Nanobody design against an inhibitor I9 domain

The problem at this site is to cover hydrophobic side chains on a loop and its neighbouring strands while accommodating the charged groups around them. The target is an inhibitor I9 domain-containing protein from Tricholomatineae, and the binder is a nanobody, numbered sequentially. Nothing here is measured: structures and binding effects alike are model predictions.

Target: MSQSRSIIVFKESASMEDVRHLMDEVKQNGGHITNVYDSLFKGFAAVMSDTQLHTLQSAAKFRSSVIDYIESDGIVTTFA

Starting binder: EVQLVESGGGLVQAGGSLGLSCSASGLLVRDYFTGWYRQAPGKQREFVARISPAGGLGYADTVKGRFTISRDNAKNTVYLQMNSLKPEDTAVYYCSSLNSNGDNYWGQGTLVTVSS

Backbone model:
């Protein structure tokens, strides 16, 4: 089965502690963290349920959110 | 094979402007987070600016309002327009690219010197 990932990009004002806190929430809800970034941007890549992705996308719309935006990973490594 | 080649560095007076280019081969800049770091003598390398595959922009606080990152997908090139330059902007500027799988590439750098 081919999998796609989401990349959660944090605001430049966010700390790596904010990143870690959200990664913990993703893992607690059954998501899988595949990469963590503290180069070019702060953030992580994760495979998540559609429900959790939708929740994060909705939260990201608030001005107070530490999330800047969420972007689909257009590069997918597949093993057939 | 992936290559990132910076160009446009040089000597400029304080208050001046300079444009840097990062030409890529072996990857498509539209698929990578691409951006700029700089390193002044005796200092740690610091983030300057980035552009994401979707066009999302990020800037270090020290350059906001003065520097603009942009991308030309047809030329496979990322640009950094630097305005209102200060002596503290003096550094070697490095282009870097990163995809979601953690593949990270760096150019060899281009020197920018801002004289007072």

Initially, binder Phe33 lies against target Ile7, Val9 and Phe41, and binder Tyr37, Phe47, Arg50 and Ser96 surround target Leu40. Below, changed residues are always the binder's and their partners the target's.

The binding prediction for Phe33 to Trp with Gly56 to Arg is a gain. In CDR1, Trp33 keeps Ile7 and Phe41, gives up Val9 and hydrogen-bonds to Tyr69, which Arg56 in CDR2 also packs against. Either contact could help. This mutant becomes the working design.

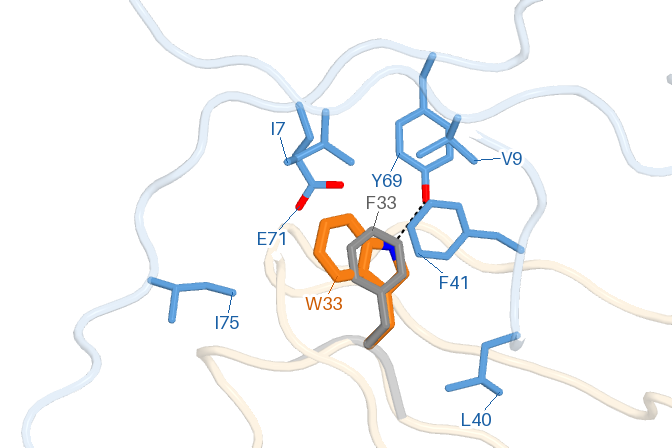
Phe33 to Trp near target Ile7, Phe41 and Tyr69, with the old side chain gray, the new orange and the target blue. Dashes in these pictures mark polar contacts in a single prediction; some don't hold up in repeat predictions, and the text doesn't count them.

Under Arg50 to Phe and Ser52 to His, predicted affinity falls sharply. Arg50 had salt bridges to Glu12 and Asp68, and Ser52 a hydrogen bond to Glu71. The mutant has no reliable pose; two rings may crowd this part of CDR2.

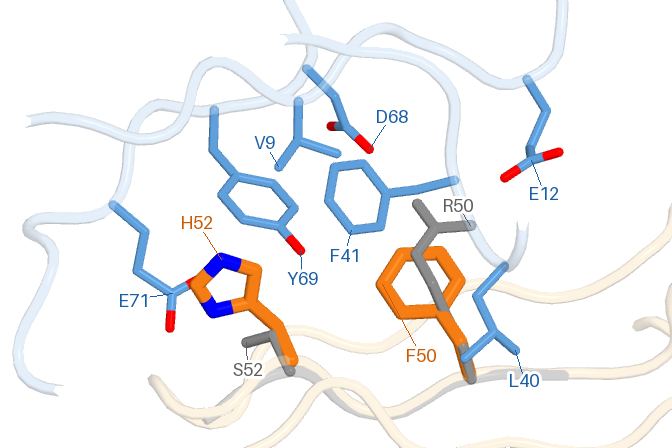
Arg50 to Phe and Ser52 to His, overlaid on the earlier pose near target Glu12, Leu40 and Glu71.

Leu98 to His with Asn99 to Glu likely makes a much looser binder. Leu98 in CDR3 lay against Tyr37 and Phe41, while Asn99 only grazed Tyr37. Added polarity beside these aromatics may be costly, but the pose is too uncertain to tell.

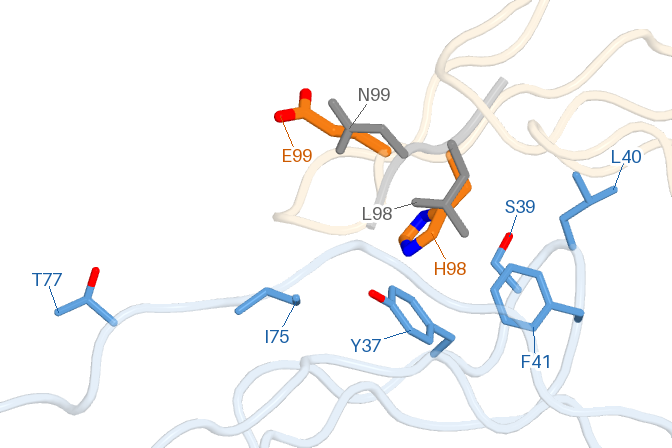
Leu98 to His and Asn99 to Glu near target Tyr37 and Phe41.

For Pro53 to Arg, Ala54 to Glu, Leu98 to Val and Gly102 to Asn together, the computed call is a gain. Arg53 forms salt bridges with Glu71 and Asp73, although Glu54 puts like charge beside Glu71. Val98 trades Tyr37 for Leu40 and keeps Phe41, while Asn102 covers Tyr37 and hydrogen-bonds to the Val36 backbone. Credit cannot be divided, and all four carry forward.

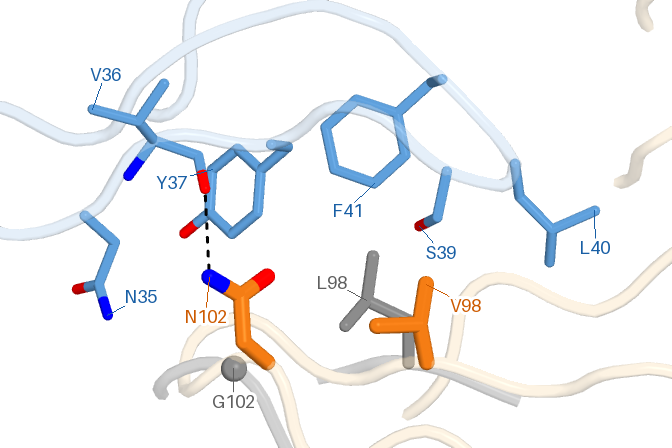
Leu98 to Val and Gly102 to Asn near target Val36, Tyr37, Leu40 and Phe41.

With Thr34 to Val and Ser52 to Lys, modelled affinity moves downward. Position 34 still only brushes Leu40, whereas Lys52 improves on serine's faint contacts, reaching Val9 and Tyr69 and pairing with Asp68. The added contacts do not explain the loss.

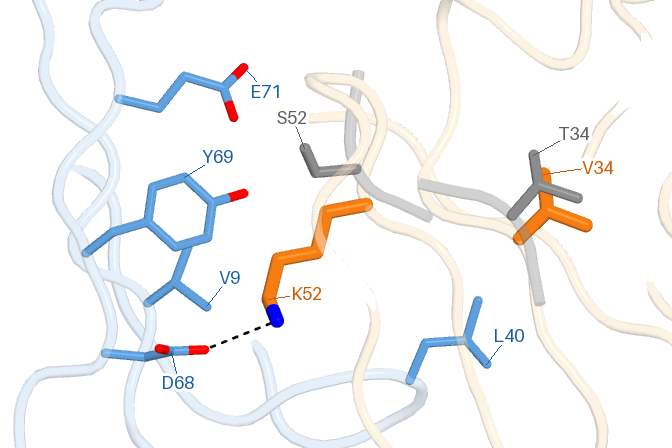
Ser52 to Lys and Thr34 to Val near target Val9, Leu40, Asp68 and Tyr69.

Ser97 to Thr with Asn101 to Ile is expected to loosen binding. Position 97 stays marginal to Leu40, but isoleucine cannot keep the hydrogen bond from Asn101 to Arg5, a possible source of the cost.

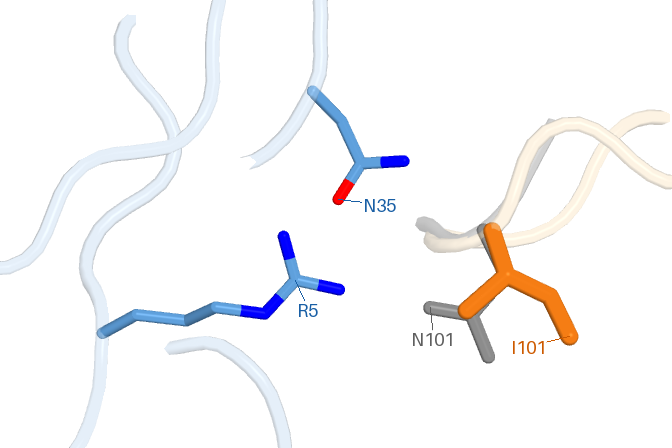
Asn101 to Ile near target Arg5 and Asn35.

The prediction for Ser97 to Asp, Ser100 to Asp, Asn101 to Arg and Asn102 to Glu is a large loss. The last three positions had hydrogen-bonded to Arg5, Asp73 and the backbone from Asn35 to Tyr37. No dependable pose emerges, perhaps because Asp100 would face Asp73 and Arg101 would face Arg5.

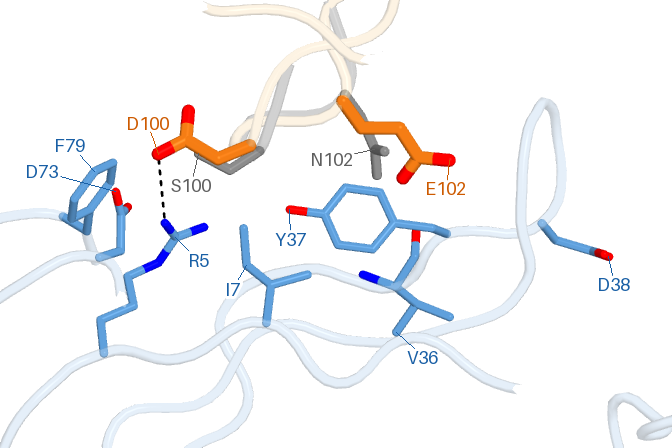
Ser100 to Asp and Asn102 to Glu near target Arg5, Tyr37 and Asp73.

Under Gly35 to Asp and Arg53 to Tyr, computed affinity drops steeply. Tyrosine cannot replace the salt bridges to Glu71 and Asp73, and aspartate adds charge where glycine skimmed Leu40. Either could explain why the model cannot place this mutant confidently.

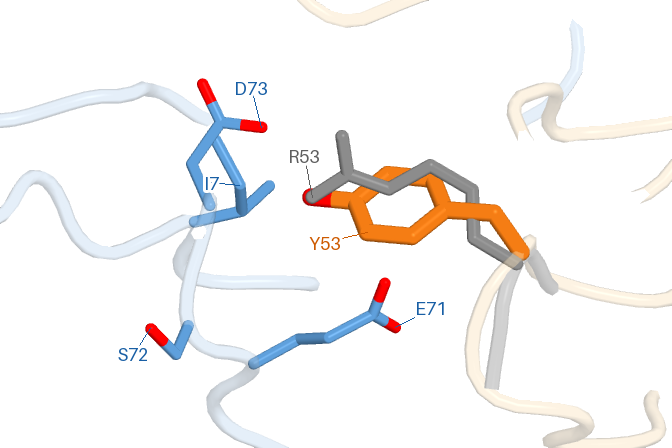
Arg53 to Tyr, overlaid on the earlier pose near target Glu71 and Asp73.

Val98 to Tyr with Asn101 to Lys is predicted to bind more loosely. Tyr98 adds Tyr37 and Ser39 to valine's partners, but Lys101 loses the bond to Arg5, and binder Arg50 loses its bond to the Leu40 backbone. The wider coverage apparently does not compensate.

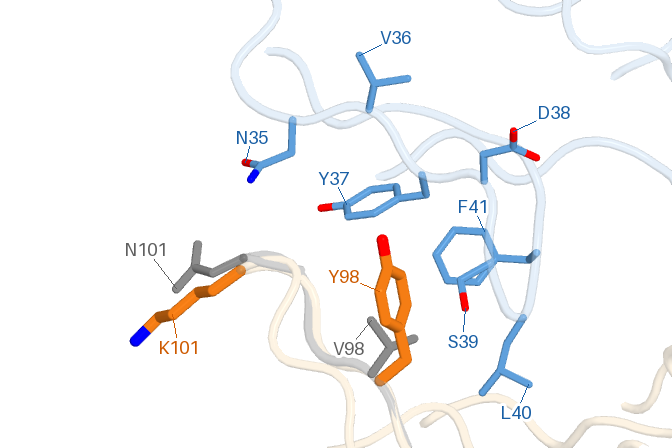
Val98 to Tyr and Asn101 to Lys near target Asn35, Tyr37, Leu40 and Phe41.

The modelled call for Arg53 to Lys with Ser97 to Arg is a large loss, with no trustworthy pose. Lysine keeps the charge but may not span Glu71 and Asp73 as arginine does. Alternatively, Arg97 may not fit where serine scarcely met Leu40.

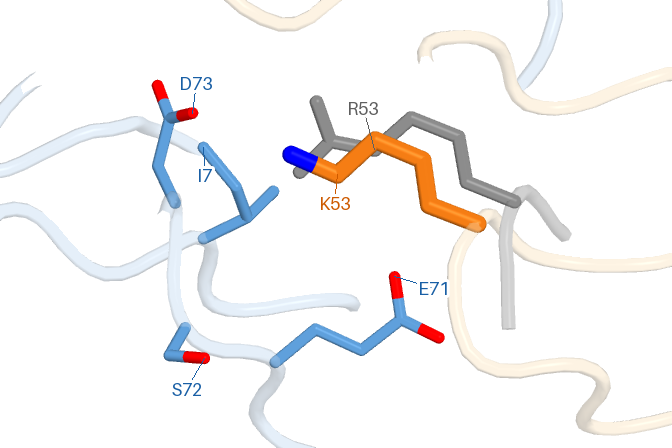
Arg53 to Lys near target Glu71 and Asp73.

Under Arg50 to Ile and Asn104 to Leu, predicted affinity rises sharply. Ile50 keeps Leu40 but gives up Phe41, the Glu12 salt bridge and a backbone hydrogen bond. Leu104 packs against Ser39 and Leu40, where asparagine only grazed Ser39, and binder Ser52 and Glu54 gain hydrogen bonds to Glu71. A more hydrophobic enclosure for Leu40 plausibly outweighs the lost bonds. Both changes join the working design.

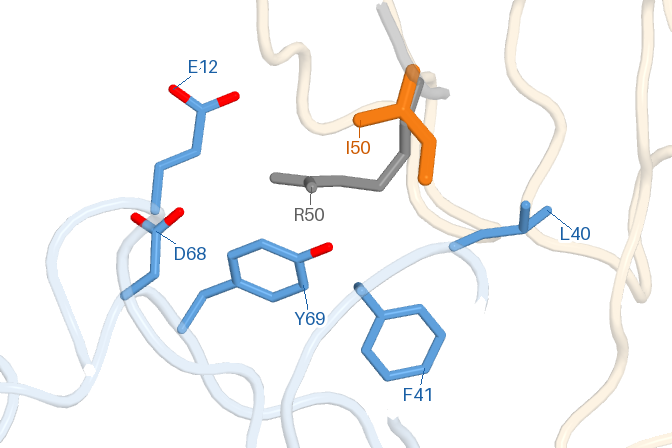
Arg50 to Ile near target Glu12, Leu40 and Phe41.

Ile50 to Leu with Ser97 to Gly leaves predicted binding neither tighter nor looser. Leucine covers Leu40 as isoleucine does, and position 97 remains peripheral, suggesting that either aliphatic shape serves at 50. The working design stands.

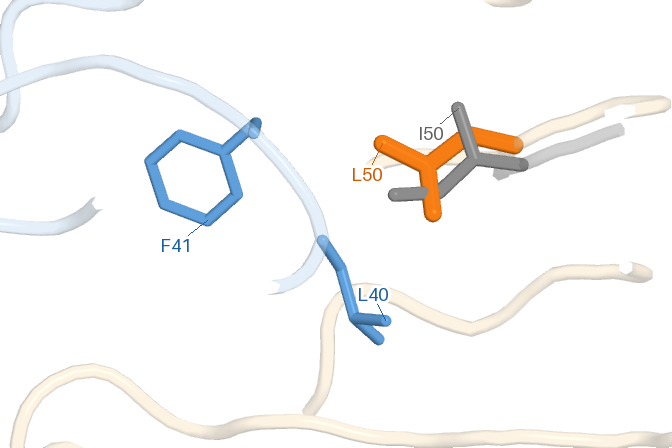
Ile50 to Leu near target Leu40 and Phe41.

The computed call for Ser96 to Arg with Ser97 to Thr is a large loss. Ser96 sat against Leu40, where a long, charged side chain probably has no room. This mutant lacks a credible pose, whereas the earlier one with Thr97 kept its own, so suspicion falls on Arg96.

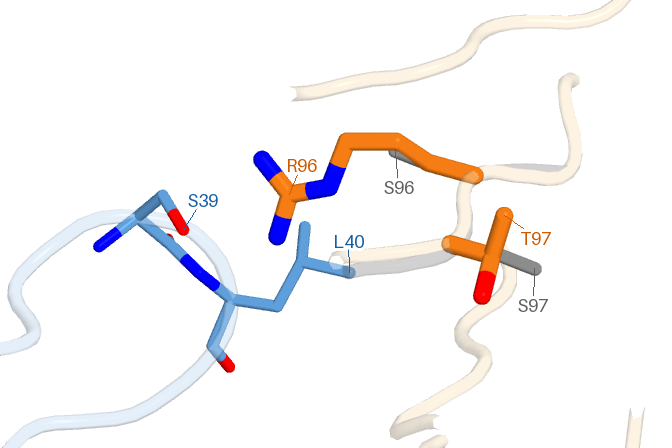
Ser96 to Arg and Ser97 to Thr, overlaid on the earlier pose near target Ser39 and Leu40.

With Ser97 to Asp and Val98 to Thr, expected affinity hardly moves. Threonine, shaped like valine, keeps Leu40 and Phe41, and Asp97 remains at the fringe of Leu40. Neither is adopted.

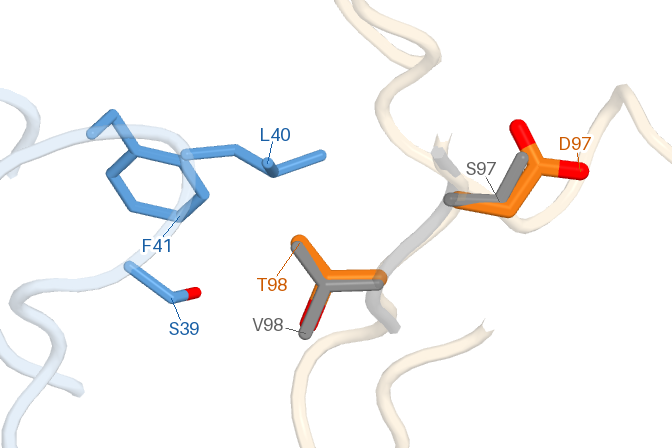
Val98 to Thr and Ser97 to Asp near target Ser39, Leu40 and Phe41.

Trp33 to Phe with Glu54 to Ser likely makes a far looser binder. Phe33 regains Val9 but loses the hydrogen bond to Tyr69, which may matter. Ser54 replaces like-charge contact with an extra hydrogen bond to Glu71, an apparent improvement that the outcome does not reflect.

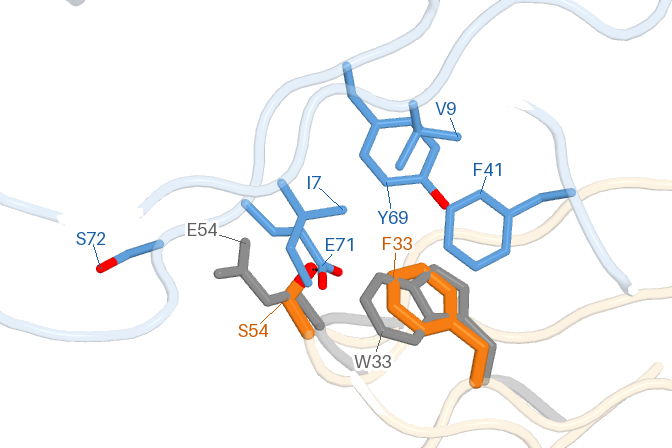
Trp33 to Phe and Glu54 to Ser near target Val9, Tyr69 and Glu71.

The prediction for Glu54 to Ser with Asn101 to Pro is a large loss. Ser54 bonds to Glu71 but no longer packs against it. Asn101 only skims the target by now, yet proline may distort CDR3: binder Asn102 loses Val36 and Tyr37, and binder Leu104 loses Leu40.

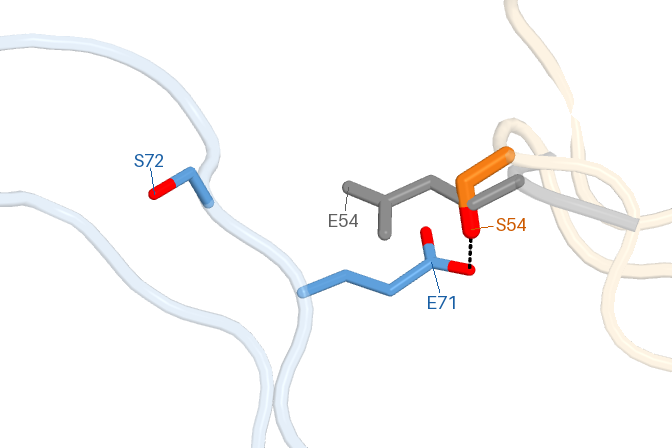
Glu54 to Ser near target Glu71 and Ser72.

Under Ser52 to Gly and Ser100 to Thr, modelled affinity stays about level. Gly52 loses the bond to Glu71, and Thr100 gives up those to Arg5 and Asp73 while meeting Ile7 and keeping its backbone bond to Tyr37. The lost bonds may be worth little, or offset by packing. The serines stay.

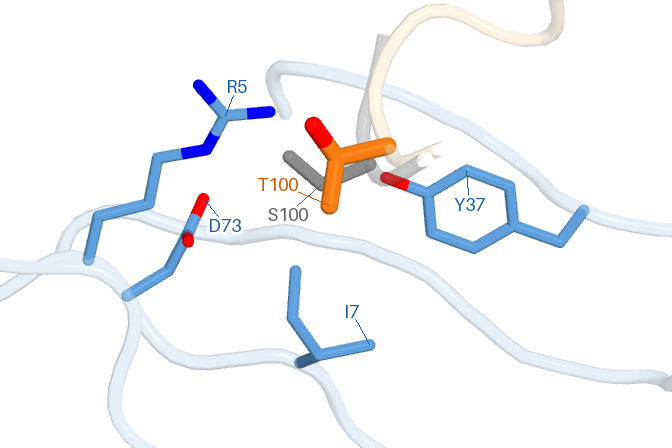
Ser100 to Thr near target Arg5, Ile7, Tyr37 and Asp73.

Ile50 to Arg, Glu54 to Ser, Val98 to Leu and Ser100 to Ala together are predicted to loosen binding greatly. Arg50 and Leu98 touch Phe41 but no longer pack against Leu40, although Arg50 bonds to its backbone. Ser54 scarcely reaches Glu71, Ala100 makes only backbone bonds, and binder Trp33 loses its bond to Tyr69. Uncovering Leu40 is one plausible cause among several.

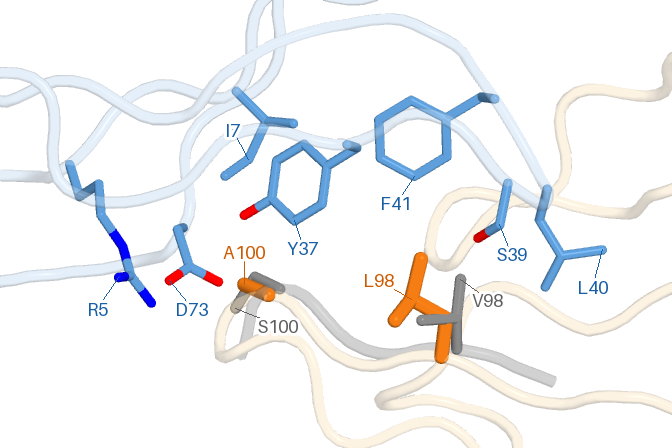
Ser100 to Ala and Val98 to Leu near target Arg5, Leu40, Phe41 and Asp73.

The best design overall is the one completed by Ile50 and Leu104, which also carries Trp33, Arg53, Glu54, Arg56, Val98 and Asn102. It is predicted to bind far better than the start, with a confidently modelled interface.

Final binder: EVQLVESGGGLVQAGGSLGLSCSASGLLVRDYWTGWYRQAPGKQREFVAIISREGRLGYADTVKGRFTISRDNAKNTVYLQMNSLKPEDTAVYYCSSVNSNNDLYWGQGTLVTVSS

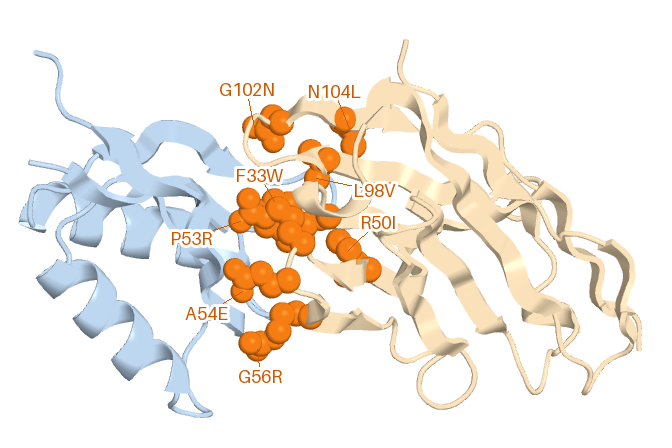
The final complex, with the target pale blue, the binder pale orange and side chains that differ from the start as orange spheres.

The predictions favor enclosing target Leu40 in largely hydrophobic side chains: binder Ile or Leu at 50, Leu104 and a compact Val or Thr at 98, alongside framework Tyr37 and Trp106 and a small Ser96. They favor binder Trp33 over target Ile7 and Phe41, sharing target Tyr69 with binder Arg56. At the polar margins, they favor binder Arg53 across target Glu71 and Asp73, a small residue at 52, and neutral polar residues at 100 to 102, with Asn102 against target Val36 and Tyr37.

Binder Glu54 and Asn101 are worth keeping, since every mutant replacing either is predicted to bind worse, although no change is tested alone. The predictions argue against bulk at binder position 52, arginine at 50, 96 or 97, aspartate at 35, and clustered charges or proline in the middle of CDR3. An added salt bridge or hydrogen bond does not reliably improve computed affinity here.